# A nanobody against a Spo0A C-terminal domain protein

The target was the sporulation initiation factor Spo0A C-terminal domain-containing protein from Lachnospiraceae.

Target sequence: MDEIHKLLWRIGLRPNYVGYHYLAYAIKLVTEDETYLFNVTKRLYPEIASHSGTKVKNVERAIRSLITNYWDQFGGSYLSHLFGCPIVTKPYTREFIAILANILKLNTYV

Starting nanobody, numbered sequentially along the chain: QVKLEESGGGSVQTGGSLRLTCAASGRTSSLRVMGWFRQAPGKEREFVSGIVWDSGRTGYADSVKGRFTISRDNAKNTVDLQMNSLKPEDTAIYYCAASRFSFFSNSPEFKTYWGQGTQVTVSS

Co-folded model of the target and the binder:
């Protein structure tokens, strides 16, 4: 969890938004089991919602809003640099989570 | 699987123009972005331009902004790169790329499909 929060702070995200903690937990789950990305609606979001004591649609909406605000504020330049690959457009929620999980994986192997 | 075929490369003098075309075939319905990379001798492959297949939104490397234009033709499954005001520094092998994601990646998990490349040479 510390490495996840360090990454989120590094890219400019802060814990004052509810979507922040959902995103942090999403990254944790995907890092532990990447198959969560194949079943976001039926596995990932319900697991986050259960863990957080909220509804599935609240989780999805909060993370999506966070990503939109991030992209409007920062764009993709720094995230592309950290990822090591060009990000052409605002990622879908699943893709944003996968990008961040991948950045952590690369740092672990360095 | 997705197959990409580039055409339109060649030699041109500084200040000239070339138009590259990439034709996609195979399982193209899942593609989200297409674009162009280039590799000069002794250098790493670098991003040039990308286009979102469905919306037509575009992205460019800083080094080519204002000189290169990417466009798509969904009916033909093609992407073009119009290269104007060419410089000797643009000399490279140009590769078409396609991805099912919003990004291009070398990871097997996020496989990028690559063309075989086409040479562009810009002389002084």
């Amino acid at each position: 969890m510390d490495e996840i929060h360090k990454l989120l702070w590094r890219i400019g995200l802060r814990p004052n938004y509810v979507g922040y903690h959902y995103l942090a937990y999403a990254i944790k789950l995907v890092t532990e089991d990447e198959t969560y990305l194949f079943n976001v609606t039926k596995r990932l979001y319900p697991e986050i919602a259960s863990h957080s004591g909220t509804k599935v649609k609240n989780v999805e909406r909060a993370i999506r809003s966070l990503i939109t605000n991030y992209w409007d504020q920062f764009g993709g330049s720094y995230l592309s640099h950290l990822f090591g690959c060009p990000i052409v457009t605002k990622p879908y929620t699943r893709e944003f989570i996968a990008i961040l999980a991948n950045i952590l994986k690369l740092n672990t192997y360095v | 699987q997705v197959k990409l075929e580039e055409s339109g490369g060649g030699s041109v003098q500084t200040g000239g123009s070339l138009r590259l075309t990439c034709a996609a075939s195979g399982r193209t319905s899942s593609l989200r972005v297409m674009g162009w990379f280039r590799q000069a001798p002794g250098k790493e492959r670098e991003f040039v331009s990308g286009i979102v297949w469905d919306s037509g939104r575009t992205g460019y490397a800083d080094s080519v902004k204002g000189r290169f234009t990417i466009s798509r033709d969904n009916a033909k499954n093609t992407v073009d790169l119009q290269m104007n005001s060419l410089k000797p520094e643009d000399t490279a092998i140009y590769y078409c790329a396609a991805s099912r994601f919003s990004f291009f990646s070398n990871s097997p998990e996020f496989k990028t499909y690559w063309g075989q490349g086409t040479q562009v040479t810009v002389s002084s």

Every structure and binding outcome here came from a model, and none was measured.

## CDR3 and the target loop around Val88

The first step combined G50Y in CDR2 with S102A, F104Y and F110Y in CDR3, and predicted affinity decreased sharply. The variant could not be placed reliably on the target. The binder's Ser102 had hydrogen-bonded to target Glu95 through a hydroxyl that alanine lacks, but any of the four mutations could have contributed.

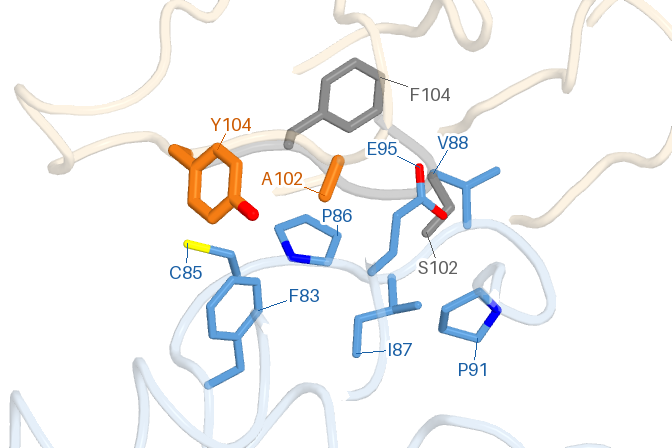
S102A and F104Y are overlaid on the parent pose near target Pro86, Val88 and Glu95, with old side chains gray, new ones orange and target residues blue. In every panel, a dashed line is a polar contact in that particular model; the discussion ignores those that don't recur across predictions.

Back on the starting sequence, F103Y, F104L, S105V and F110Y gave a much lower predicted affinity, again without a dependable pose. The binder's Phe103 had rested among target Phe83, Ile87 and Ile99. Burying a hydroxyl in such oily surroundings may have been costly, although this step did not isolate it.

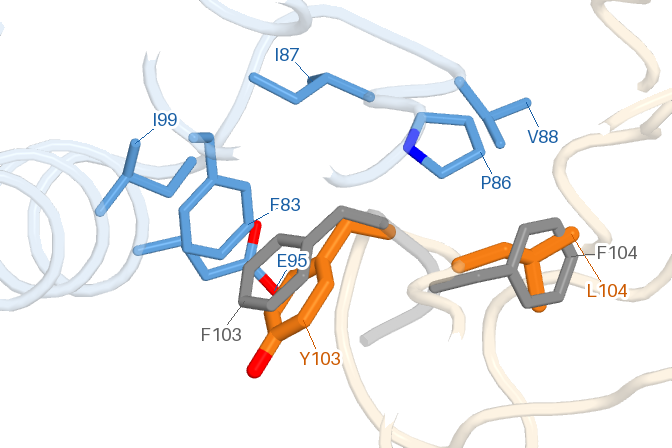
F103Y and F104L are overlaid on the parent pose beside target Phe83, Pro86, Ile87 and Ile99.

With V52A, S102N and E109P, predicted affinity was about unchanged, so the parent sequence stayed. Proline removed a negative charge beside target Glu34 and settled against that residue and Phe38. However, the binder's Ala52 only grazed target Thr89, and its Phe104 lost a backbone hydrogen bond to target Pro86. Gains and losses may have cancelled.

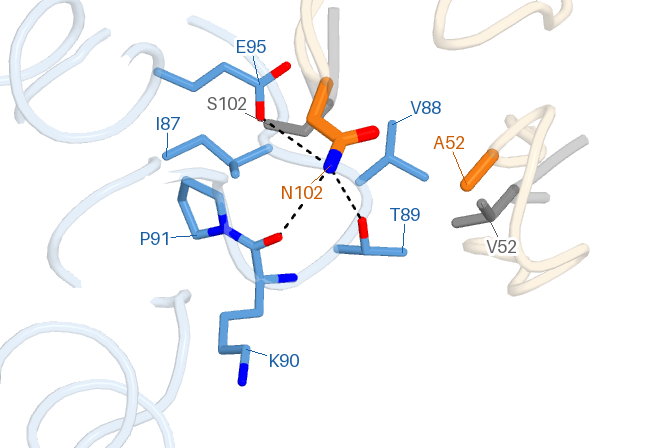
S102N and V52A appear with target Val88, Thr89 and Glu95.

The next step joined V52A and E109P to R100S and S105K. Predicted affinity increased greatly, and this became the parent sequence. Where the binder's Ser105 had touched only target Cys85, the longer lysine also lay against Phe83 and hydrogen-bonded to its backbone. The repulsion from target Glu34 was gone, and this time binder Ala52 kept its contact with target Thr89. Binder position 100 made little contact before or after. Lysine's reach was a plausible contributor, but the credit belonged to the group.

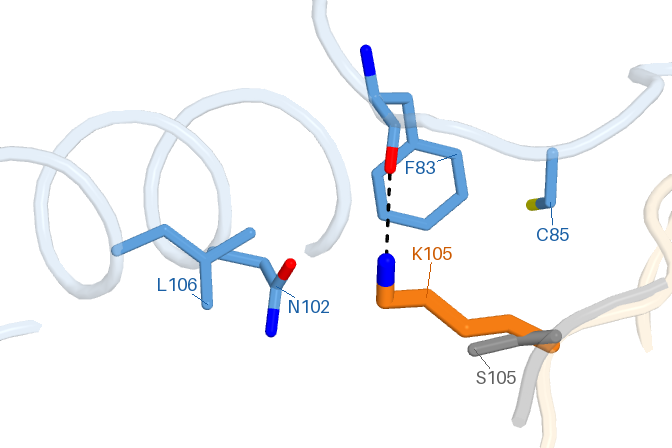
S105K is shown near target Phe83, Cys85, Asn102 and Leu106.

S55G, S100R, K105S and P109L followed, and predicted affinity was lower, so none was kept from this step. Two of them undid mutations just adopted. The binder's Ser105 no longer held target Phe83 or Cys85, and the contact of its Leu109 with target Leu37 and Phe38 apparently did not compensate.

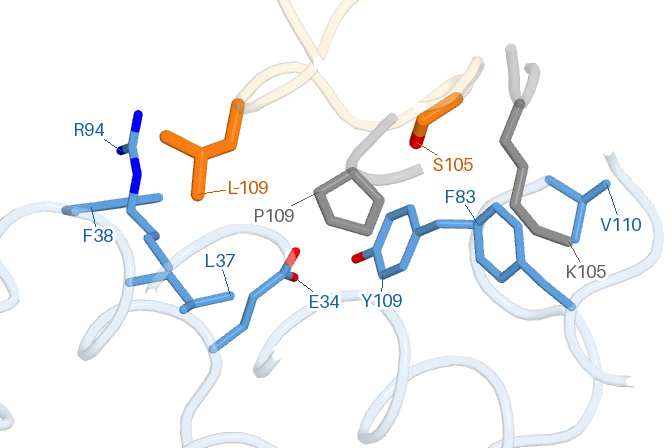
K105S and P109L are shown with target Glu34, Leu37, Phe38 and Phe83.

Then came S102N alone. Predicted affinity increased, and the mutation entered the parent sequence. The binder's Asn102 preserved the backbone hydrogen bonds to target Val88 and Glu95, while trading serine's side-chain bond to Glu95 for one to the backbone of target Thr89. The longer amide seemed to suit that gap. Nearby, binder Ser100 gained a backbone hydrogen bond to target Arg94, and binder Phe101 settled against target Phe38 and Arg94.

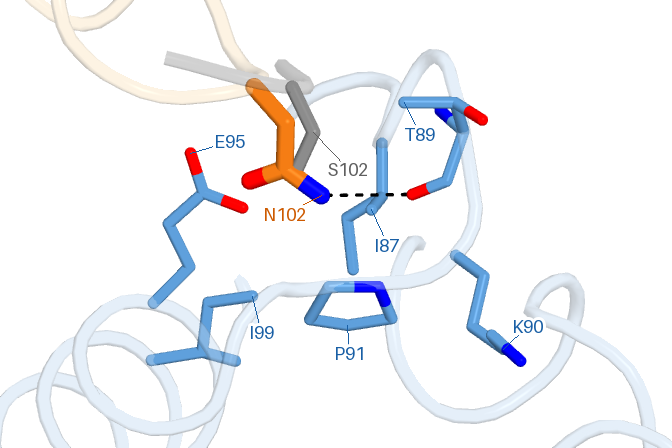
S102N is shown among target Thr89, Lys90, Pro91 and Glu95.

F104G, also alone, decreased predicted affinity and was dropped. In the parent, the binder's Phe104 had only brushed target Cys85 and Val88, so direct contacts explained little. With glycine, the nanobody took a different pose, suggesting that phenylalanine had helped hold CDR3 in shape.

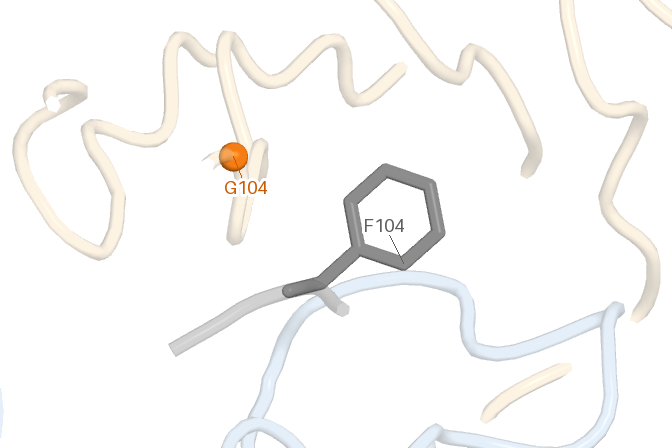
F104G is shown with the parent overlaid on the new pose and no target residue close enough to draw.

## CDR1 and CDR2 beside target Val88 and Thr89

V33I in CDR1 came with S55G and R57G in CDR2. Predicted affinity was higher, and all three were carried forward. The binder's Ile33 met target Val88 as valine had, with a little more hydrophobic bulk. The replaced serine and arginine had scarcely reached the target, but between the new glycines, binder Gly56 formed a backbone hydrogen bond to target Thr89. Added backbone freedom may have let the turn approach.

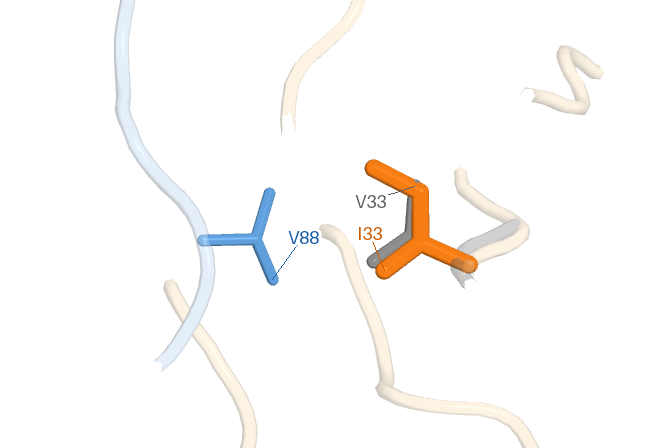
V33I is shown beside target Val88.

## CDR3 and the target helices

For I51V, F103V and F104D, predicted affinity was far lower than the parent's, and no reliable complex emerged. The binder's Ile51 had hardly touched the target, whereas its Phe103 had lain against target Phe83 and Ile99, and its Phe104 against target Val88. Replacing one ring with a short branch and the other with a charge probably spoiled that hydrophobic fit.

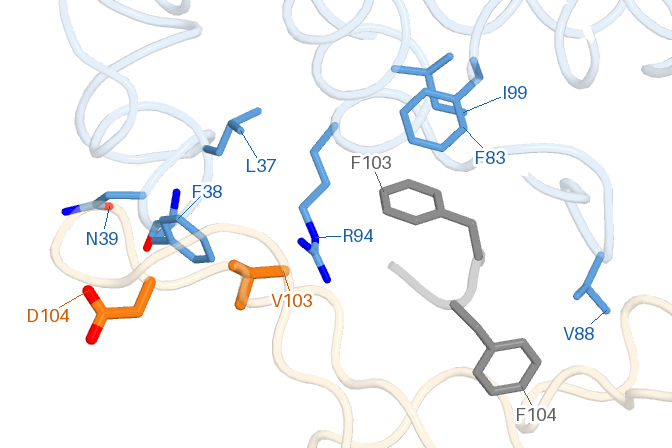
F103V and F104D are overlaid on the parent pose near target Phe83, Val88 and Ile99.

Combining G59M, F101H, K105Y and P109N decreased predicted affinity steeply. The binder's Phe101 had spanned target Phe38, Arg94, Glu95 and Ala98, but the smaller, more polar histidine made no lasting contact. Neither did binder Asn109, while binder Tyr105 kept target Cys85 and lost Phe83. New packing of the methionine against target Pro86 and Val88 was evidently not enough.

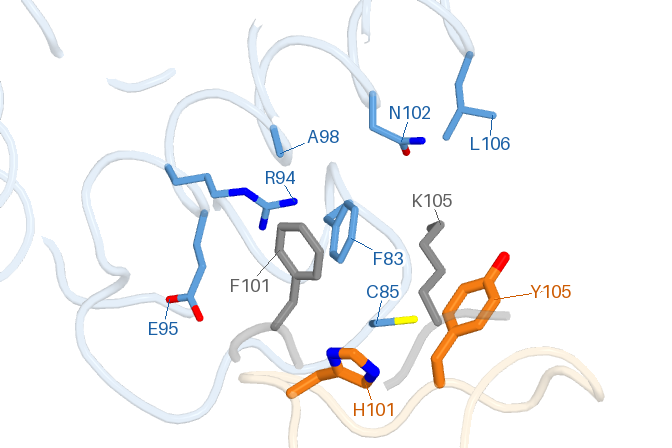
K105Y and F101H appear with target Phe83, Cys85, Arg94 and Ala98.

A52L, S100D, P108F and P109I together also gave a much lower predicted affinity, with no trustworthy pose. In the parent, the backbone of binder Pro108 had hydrogen-bonded to target Lys105, and binder Pro109 had leaned on target Glu34 and Phe38. Exchanging both rigid prolines for larger residues may have loosened or crowded this stretch.

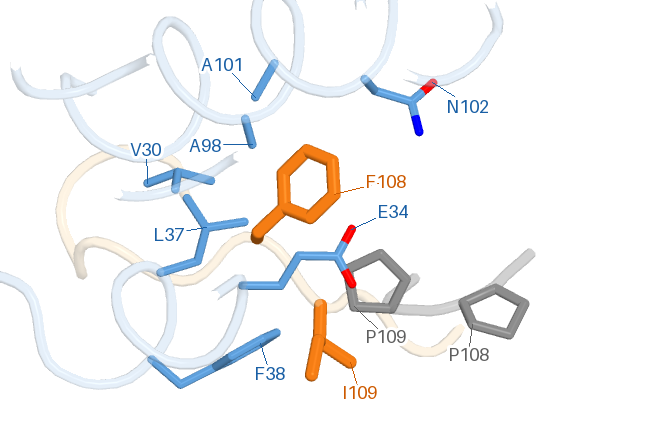
P108F and P109I are overlaid on the parent pose near target Glu34, Leu37, Phe38 and Asn102.

The next step made a single mutation, F103I, and predicted affinity decreased sharply. Isoleucine still touched target Phe83 and picked up Ile87, but no longer reached Ile99. The binder's Lys105 also lost its hydrogen bond to target Phe83, and its Phe101 left target Phe38. Hydrophobicity alone was therefore insufficient: the site appeared to need the length and flat face of the ring.

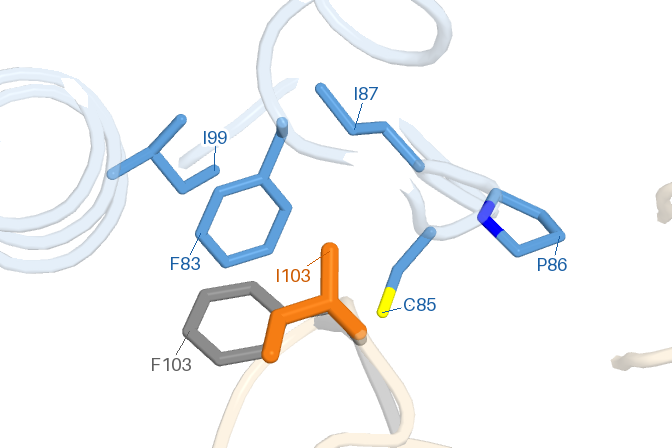
F103I is shown among target Phe83, Ile87 and Ile99.

With F101Y, P108A and P109E, predicted affinity was lower. The binder's Tyr101 only skimmed the surface that phenylalanine had covered, and its Ala108 lost the bond to target Lys105. Binder Glu109 gained a salt bridge to that lysine and a hydrogen bond to target Asn102, but again sat near the negative target Glu34. The new polar contacts seemingly failed to repay the repulsion and lost packing.

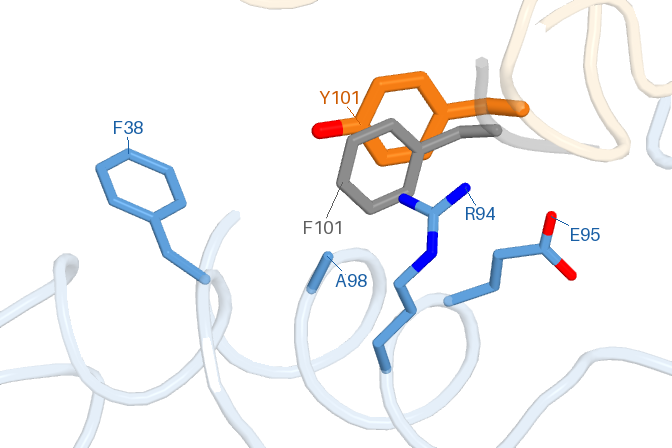
F101Y is shown with target Phe38, Arg94, Glu95 and Ala98.

## Contacts across the three CDRs

Still on the same parent sequence, G56S, T58V, G59D and F110Y decreased predicted affinity. The binder's Ser56 added a hydrogen bond to target Thr89, but its Asp59 put a charge against the hydrophobic target Val88, which lost contact with binder Phe104. Binder Tyr110 kept target Leu37 and Ala98 while losing target Asn102. Either disturbance could have outweighed the extra bond.

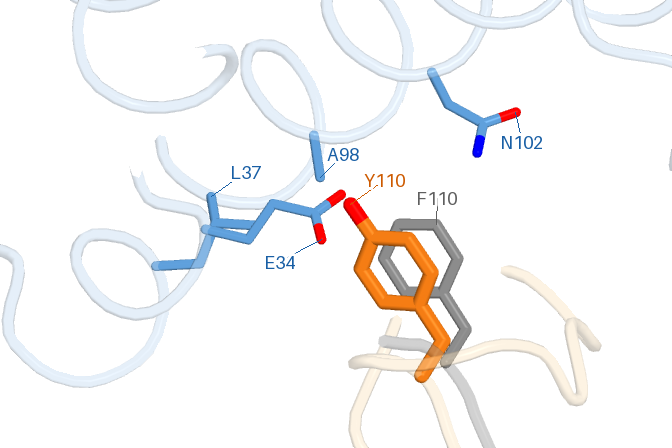
F110Y is shown near target Glu34, Leu37, Ala98 and Asn102.

After T58G, F101P, F103P and F110L, predicted affinity was far lower, and the nanobody's placement was uncertain. This step removed three rings that had covered the target helices. Proline also restricts the backbone, so placing one on each side of binder Asn102 may have disrupted its hydrogen bonds.

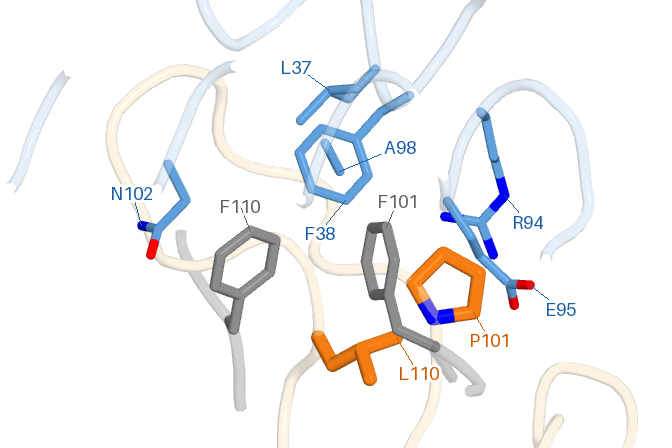
F110L and F101P are overlaid on the parent pose beside target Leu37, Phe38, Arg94 and Ala98.

I33F was tried alone, and predicted affinity decreased. The binder's isoleucine had fitted against target Val88, whereas the ring only grazed Val88 and Thr89. Next door, binder Arg32 lost its hydrogen bond to target Lys90 and its packing against Tyr92 and Glu95, ending up near the like-charged target Arg94. The ring was probably too bulky and displaced its neighbour.

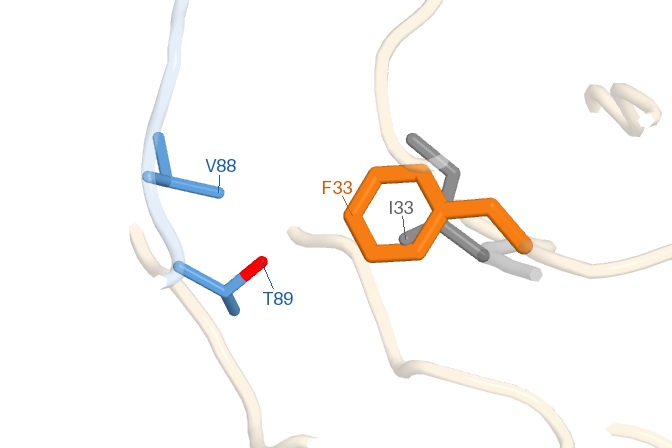
I33F is shown beside target Val88 and Thr89.

A52G, G59R, F101E and F110N brought a large decrease in predicted affinity. The binder's Glu101 formed a salt bridge with target Arg94, but also approached the negative Glu95. Binder Asn110 held none of the old ring's contacts. Although binder Arg59 hydrogen-bonded to the backbone of target Ile87, the pose shifted and CDR2 lost its bonds to target Thr89 and Tyr92. Charge again seemed a poor substitute for packing.

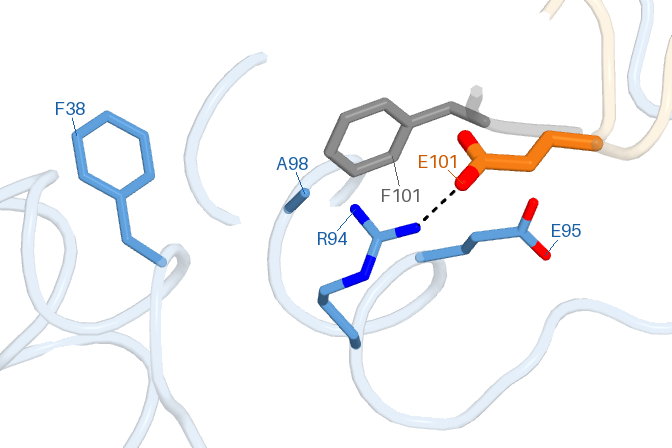
F101E is shown with target Phe38, Arg94, Glu95 and Ala98.

## The whole interface

The best design carried V33I, V52A, S55G, R57G, R100S, S102N, S105K and E109P, and its predicted affinity was much higher than that of the starting nanobody.

Its sequence was: QVKLEESGGGSVQTGGSLRLTCAASGRTSSLRIMGWFRQAPGKEREFVSGIAWDGGGTGYADSVKGRFTISRDNAKNTVDLQMNSLKPEDTAIYYCAASSFNFFKNSPPFKTYWGQGTQVTVSS

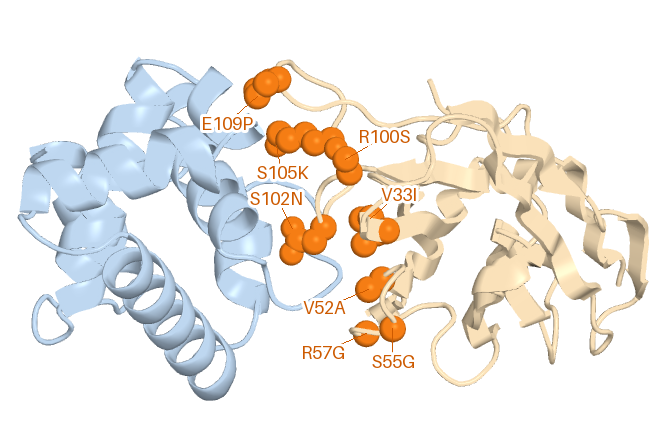
The final complex is shown with the target pale blue, the binder pale orange and side chains that differ from the start as orange spheres.

So what did this target want from a binder? The predictions favored a CDR3 with phenylalanines at 101, 103 and 110 against the target helices, and another at 104 beside target Val88. Single mutations supported the rings at 103 and 104, while the evidence for 101 and 110 came only from combinations. Between the rings, asparagine was preferred to serine at binder position 102, where it reached the backbone of target Thr89.

Around that core, and with less certainty about each residue, the predictions favored a binder with Lys105 reaching target Phe83, prolines at 108 and 109, a medium-sized aliphatic side chain at 33, and a glycine-rich CDR2 turn beside target Thr89. They argued against a bulky ring at binder position 33, a negative charge near target Glu34, and making the CDR3 phenylalanines smaller or more polar, even in designs that gained a hydrogen bond or a salt bridge.